The binder covered a mixed surface of strands and loops on an auxin-responsive protein from Triticinae, the wheat subtribe; the sequence may represent a single domain. A cluster of aspartates lay at one end of this surface, nonpolar and aromatic side chains crossed the middle, and a basic tail ran along the other end. Nothing described here was made or assayed, and all structures and binding effects were computed.

Target sequence: MEPVDAQLRLGPPSSGGALAATDRKYVKVSIQGAPYLRQVDLRAYGGYAELRAALLSLTGQQLDLAVAYEDEDGDLMLVGDLPWDMFVDSCKKLLIYKRRLI

Starting design, an 89-residue minibinder: SPKKRESRYLRLFLNIYTILNAEQFKIFSDAFVDGGPKAAIAALEELGGELEGEDREELQARRDEMAKMYAEDPKALAAFKPKFLQFFQ

Modelled complex:
């Protein structure tokens, strides 16, 4: 069941109509403390810098974020170790952790 | 496996990250980076003394978990330092 949450997705506008399945890769984003899951299209970004900017926007521009991902095995992995294309292929879920402010 | 073990370490550190504030996490982080797993475990004990209620209980559980991981494979936990630095520094 796909949620009706296109307004919660981040990424450049699609250039028109249906694209091939390999042009998109939506992954869920779990933000610690947030009441909903969000989604991003990893293929909409050219690299980690663009991903980080998109995630900051999702969190209301909070700068003190820790970002991890789950791979196909459910193992928690560091973001940034892999070449971008390999990361996009292996990522199943992003997890954003926020440090306690007080 | 090493991947699964490191996943467990990262989950532990992220859980600690969410319990502590920035000043407290810096104390923990500096202890791990400078003194290794034993110093980090000791830092969690001291920091837990500054917390109350659910936060204290949760940090104590993370301390106990870290102590168990250290006992299981002291070298592997100590060797996680470069990835810890990459993620939290």

At the start, binder helix 1 stretched from the target's D71, D73 and D75, over its L76 and Y97, to its R99 and R100. Binder helix 5 lay alongside, near target A66 and L78. Each candidate carried swaps in the binder and was compared with the working design, the best found up to that point.

The first candidate carried K3→R, and predicted binding suffered. In helix 1, the lysine had formed salt bridges with target D71, D73 and D75 and leaned on M77. Arginine kept the charge but lost D73 and M77, suggesting that lysine's compact tip fitted the acidic cluster better than a broad guanidinium group. K3 stayed.

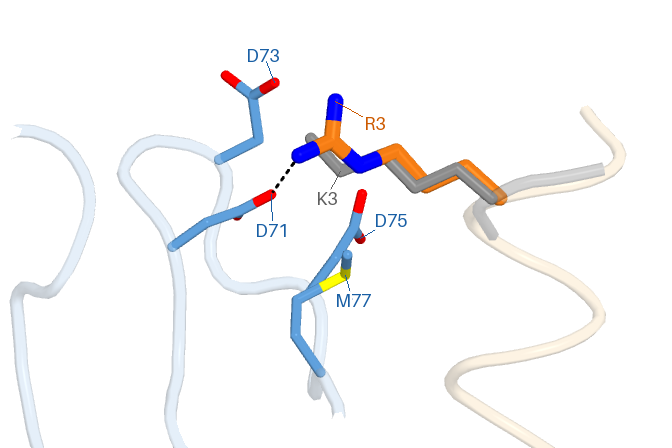
K3→R near target D71, D73, D75 and M77, with the old side chain gray, the new one orange and target residues blue. In every panel, a dashed line is a polar contact in that particular model; only those that persist from model to model count as bonds in the text.

According to the prediction, L10→I with D55→A made the binder better at holding the target. Isoleucine in helix 1 covered the same nonpolar stretch as leucine, target L76, M77 and L78. Alanine in helix 4 gave up a salt bridge to target R100, while binder K83 and F87 lost touch with target L78 and A68, respectively. These contacts did not explain the gain, and neither swap could be credited alone. Both entered the working design.

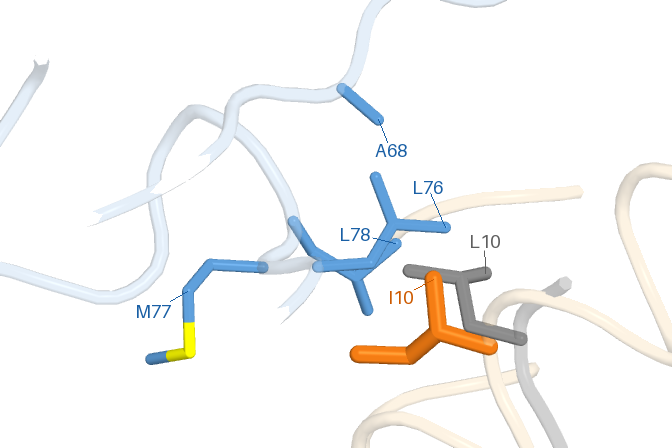
L10→I beside target A68, L76, M77 and L78.

With L14→I, predicted binding came out weaker than for the working design. Either side chain rested against target Y97 from the middle of helix 1, but the swap cost binder Y17 its own contact with that ring. Branching closer to the backbone may have disturbed the fit around the tyrosine. L14 was retained.

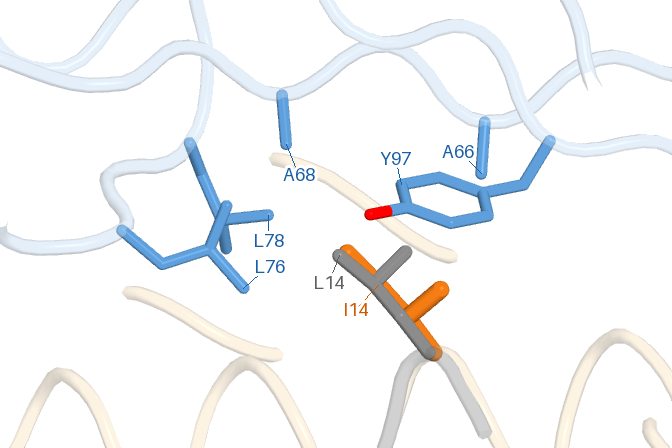
L14→I among target A66, L76, L78 and Y97.

All told, the candidate with S7→A and Y17→H was predicted to bind much more weakly. Alanine still met target L76 but lacked the hydroxyl that had hydrogen-bonded to its backbone. Near the end of helix 1, Y17 had hydrogen-bonded to the backbone of target D64 and L65 while lying against A66, Y97, K98 and R99. The shorter histidine reached only R99. Either loss could have mattered, and both swaps were dropped.

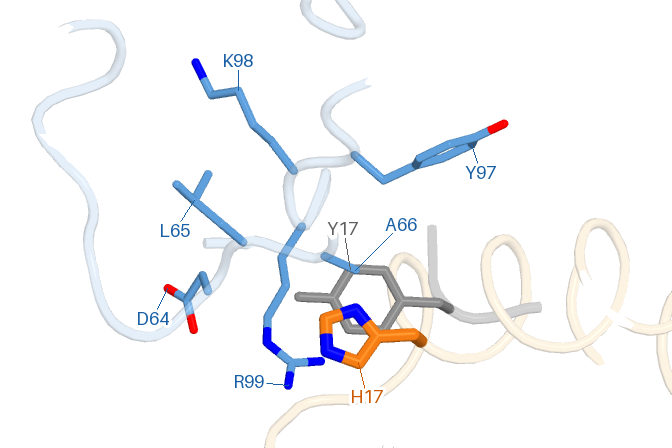
Y17→H with target D64, L65, A66 and Y97 through R99.

Modelled affinity after F25→I stood below that of the working design. This helix 2 position only grazed target R99 with either residue. Elsewhere, a few contacts formed, but binder Y17, N21 and F87 parted from target Y97, I102 and V67, respectively. The phenylalanine may have helped hold the binder's own shape, and it stayed.

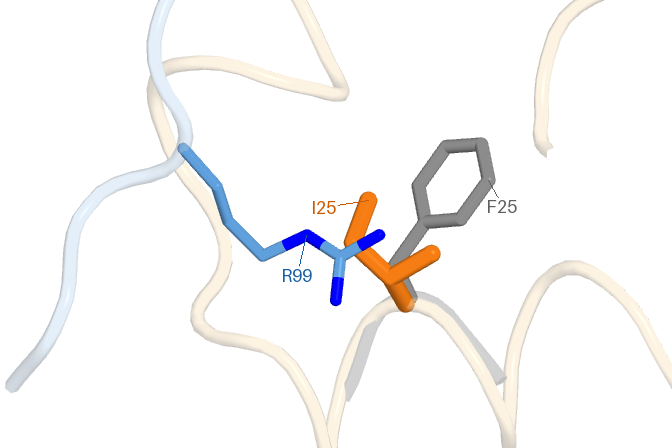
F25→I near target R99.

When Y17→D was paired with Q86→R, predicted binding suffered badly. Each made a salt bridge, the aspartate with target R100 and the arginine, in helix 5, with target D81. However, the tyrosine's whole network disappeared. Exposed charge pairs compete with water and probably could not repay the loss of a well-seated ring. Neither swap was kept.

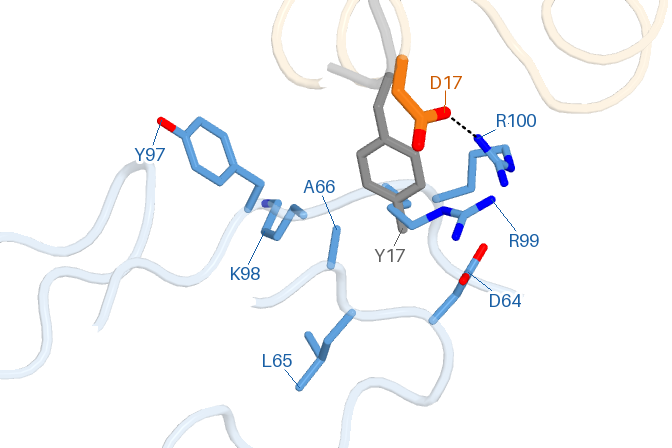
Y17→D with target D64, A66, Y97, R99 and R100.

The prediction for K3→R, S7→A, L14→F and L51→M together was a binder far worse at holding the target. No reliable placement emerged, so new contacts could not be read. The first three swaps altered the helix 1 face that had met the target's aspartates, L76 and Y97, whereas binder L51 sat in a loop with no lasting contact. The cause could not be narrowed down, and the set was discarded.

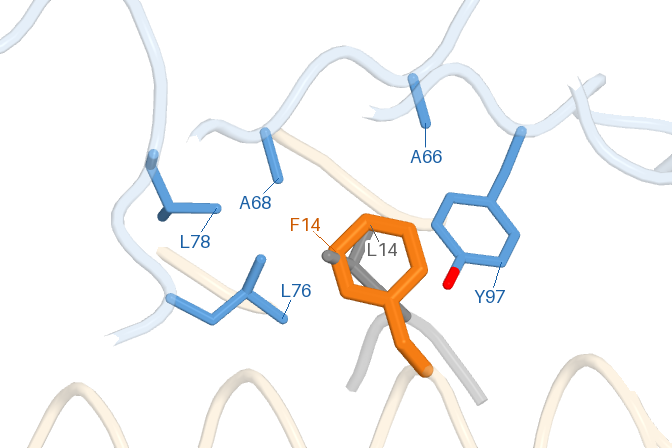
L14→F with target A66, L76, L78 and Y97.

With R11→K and L14→Y, computed binding came out far weaker than for the working design. Lysine touched target L76 as arginine had. The tyrosine reached target L95 as well as Y97, but the binder moved: its S7 slipped off target L76, its Y17 lost target D64 and A66, and its E6 approached the like-charged target D81. The ring may have been too bulky for the space that leucine filled. The working design was unchanged.

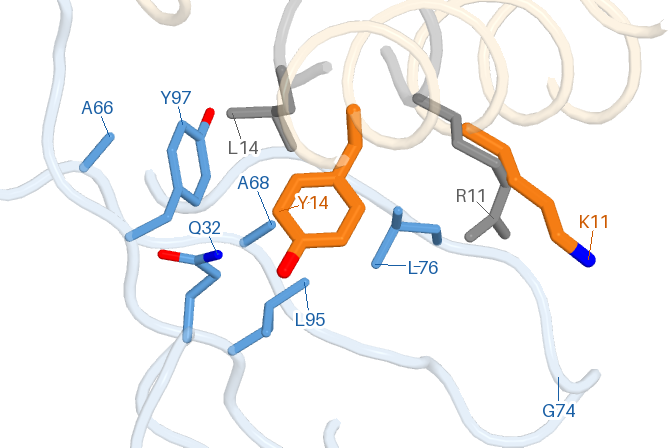
L14→Y and R11→K around target A66, L76, L95 and Y97.

Overall, the A22→M candidate was predicted to bind more strongly. In helix 2, alanine had touched target R99, whereas the longer methionine lay against target D64. The binder resettled, with its Y17 and L20 making backbone hydrogen bonds to target R99 and its F87 trading target A66 for Y48. Binder contacts with target Q32 and I102 lapsed. The gain may have come from the new seating as much as from methionine itself. M22 was carried forward.

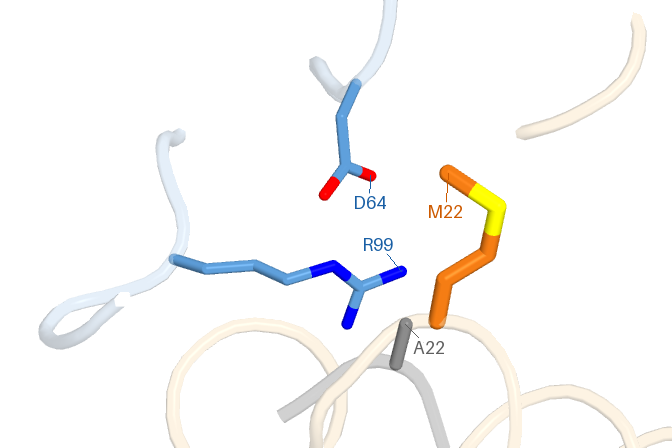
A22→M near target D64 and R99.

Predicted affinity after R11→K and N21→S stood about level with that of the working design. Lysine preserved the contact with target L76, plausibly because both basic residues have a nonpolar stem. In the loop after helix 1, serine skimmed target R99 just as asparagine had. Neither swap was adopted.

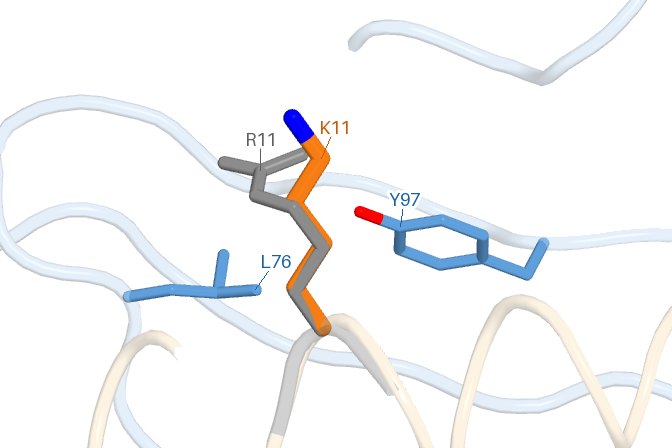
R11→K beside target L76 and Y97.

The next candidate combined M22→S, D34→E, Q86→M and F87→L, and predicted binding improved. Serine let go of target D64, and position 34 remained away from the target. In helix 5, Q86 had lacked a stable partner, but methionine lay across target L78, G80 and D81. Leucine exchanged the phenylalanine's contacts with target Y48, L51, R52, V67 and V79 for L78. As the binder shifted, its K83 also returned to target L78 and its K4 met target D75. Better burial of target L78 was a plausible explanation, though no swap was isolated. All four joined the working design.

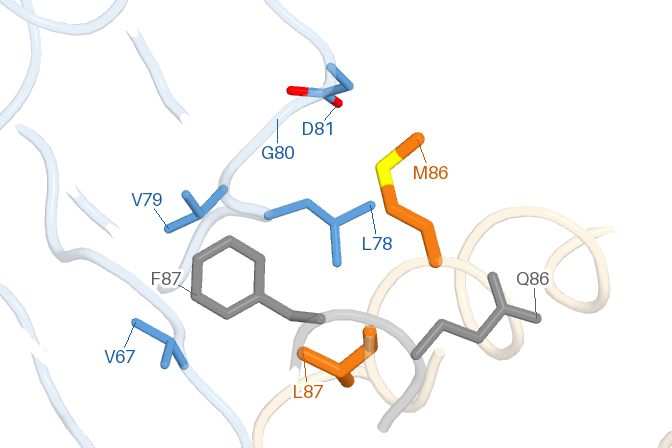
F87→L and Q86→M near target V67 and L78 through D81, with the old binder overlaid on the new pose.

By the prediction, F88→P left the binder worse at holding the target. The ring at the end of helix 5 had covered target A66, whereas proline only brushed target R52. The binder moved, gaining backbone hydrogen bonds to target R99 and R100 while its K3 and K4 loosened from target M77 and D75. Losing the ring, or proline's disruption of the helix, could have been responsible. F88 stayed.

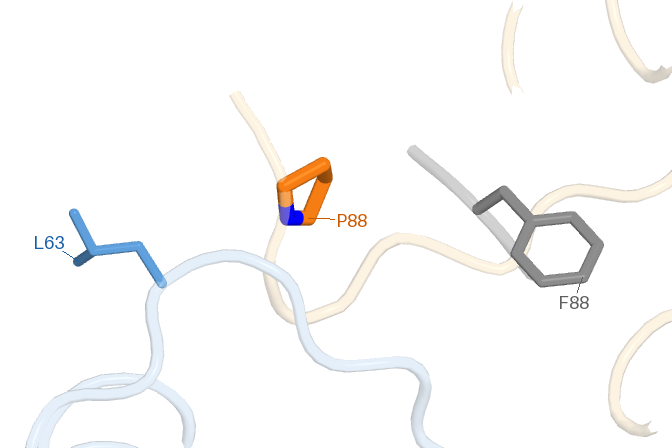
F88→P near target L63, with the old binder overlaid on the new pose.

With Q89→M, computed binding came out about equal to that of the working design. The terminal glutamine had hardly reached target R52. Methionine nestled against target R52, L56, L65 and V67, and its backbone hydrogen-bonded to that of L65. The added contacts brought no clear gain, perhaps because pinning down a mobile chain end has its own cost. The swap was left out.

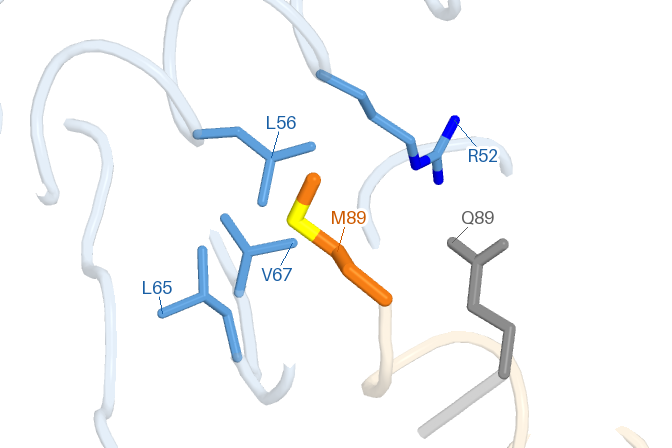
Q89→M among target R52, L56, L65 and V67, with the old binder overlaid on the new pose.

Taken together, K4→R, R11→K, L20→Y and A55→S gave a candidate predicted to bind much more weakly. R4 kept a salt bridge to target D75 but no longer lay against it, and K11 still met target L76. The loop residue Y20 made a backbone hydrogen bond to target R99, while S55 found no partner. The binder shifted, pulling its K83 and M86 off target L78. Uncovering that leucine may have outweighed the new hydrogen bonds along the target's tail. None of the swaps was kept.

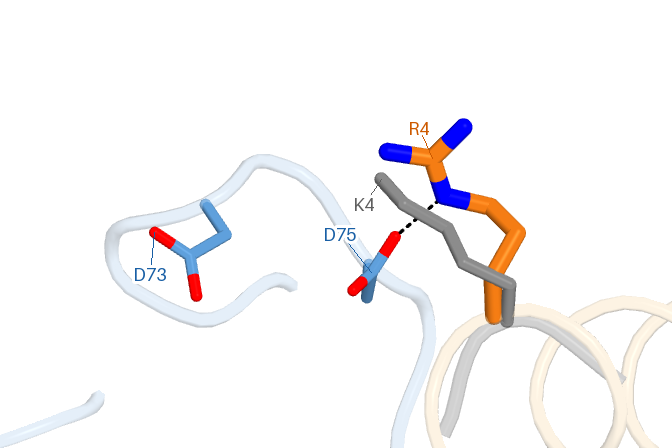
K4→R beside target D73 and D75.

Modelled affinity after I10→L and S22→A stood roughly level with that of the working design. Both swaps restored starting residues. Leucine again covered target L76, M77 and L78, and alanine stayed at the fringe near target R99 and R100. Position 10 apparently accepted either isomer, so isoleucine looked less likely to explain the earlier gain. I10 and S22 remained.

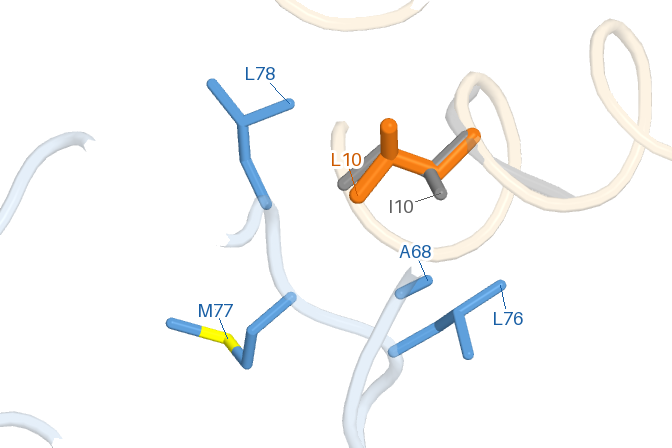
I10→L beside target A68, L76, M77 and L78.

For R11→Y with F88→N, predicted binding suffered greatly. Tyrosine maintained the contact with target L76, but asparagine left target A66 for L63. In the altered placement, binder Y17, T18 and K83 lost target K98, Q32 and L78, respectively. As with proline at 88, new backbone bonds to the target's tail accompanied a poorer result. This fitted a role for F88 in seating the binder, although Y11 could have contributed. Both swaps were dropped.

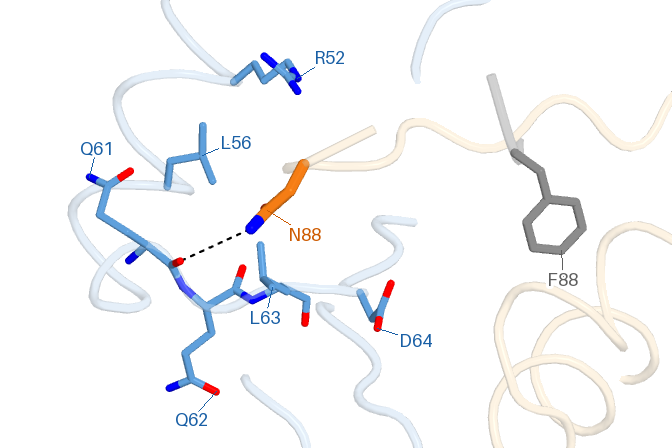
F88→N near target R52, L56, L63 and D64, with the old binder overlaid on the new pose.

According to the prediction, Y17→L with L87→R made the binder far worse at holding the target. Leucine still touched target A66 and R99 but had no hydroxyl for the backbone of D64 and L65. Arginine abandoned target L78, made a backbone hydrogen bond with target R52 and came near the similarly charged R99. The binder also moved, detaching its T18 from target Q32 and Y97. Lost anchoring and repulsion probably both counted, and the pair was rejected.

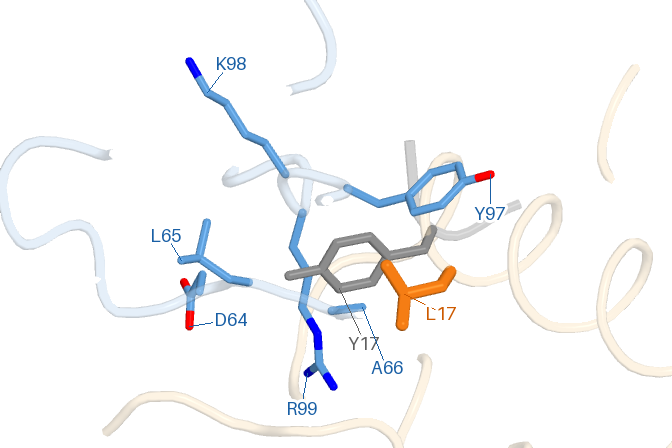
Y17→L with target D64, L65, A66 and Y97 through R99.

With L14→I and N21→Y, predicted binding came out weaker than for the working design. Isoleucine still met target Y97, while the loop tyrosine lost asparagine's contact with target I102. The binder shifted and gained hydrogen bonds, including one from its R11 to target Y97, but its T18 came away from target Q32 and Y97. The result echoed L14→I alone, though Y21 may have shared the cost. Neither swap was carried forward.

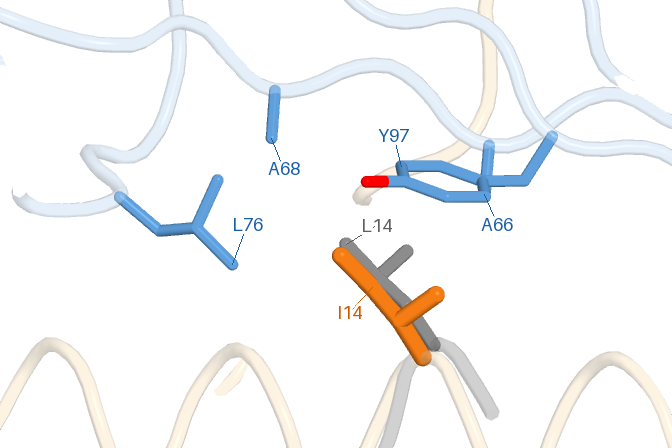
L14→I among target A66, A68, L76 and Y97.

The best design overall was therefore the one formed when M22→S, D34→E, Q86→M and F87→L were added. It differed from the start by L10→I, A22→S, D34→E, D55→A, Q86→M and F87→L, and it was predicted to bind far better, with a confidently modelled interface.

Final design: SPKKRESRYIRLFLNIYTILNSEQFKIFSDAFVEGGPKAAIAALEELGGELEGEAREELQARRDEMAKMYAEDPKALAAFKPKFLMLFQ

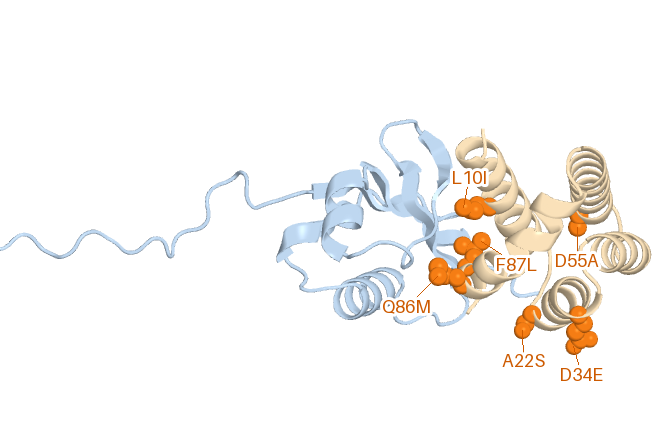
The final complex, with the target pale blue, the binder pale orange and side chains changed from the start shown as orange spheres.

For this target, the predictions favored a helix 1 that matched each part of the surface in turn. Lysines at binder positions 3 and 4 faced the target's aspartates, S7 hydrogen-bonded to the backbone of target L76, and leucine or isoleucine at 10 covered target L76 through L78. Leucine at 14 suited target Y97. Tyrosine at 17 supplied both a broad ring and hydrogen bonding to the target backbone, and every candidate lacking it fared far worse, though always with a second swap. In helix 5, the favored arrangement placed nonpolar M86 and L87 over target L78 and the F88 ring on target A66.

The predictions argued against arginine at binder position 3, isoleucine at 14 or 25, and proline at 88. With less certainty, they disfavored aromatic rings at 14, arginine at 87 and asparagine at 88. Extra salt bridges or backbone bonds along the target's basic tail did not reliably help, so the designs that fared best kept binder Y17 seated and target L78 covered.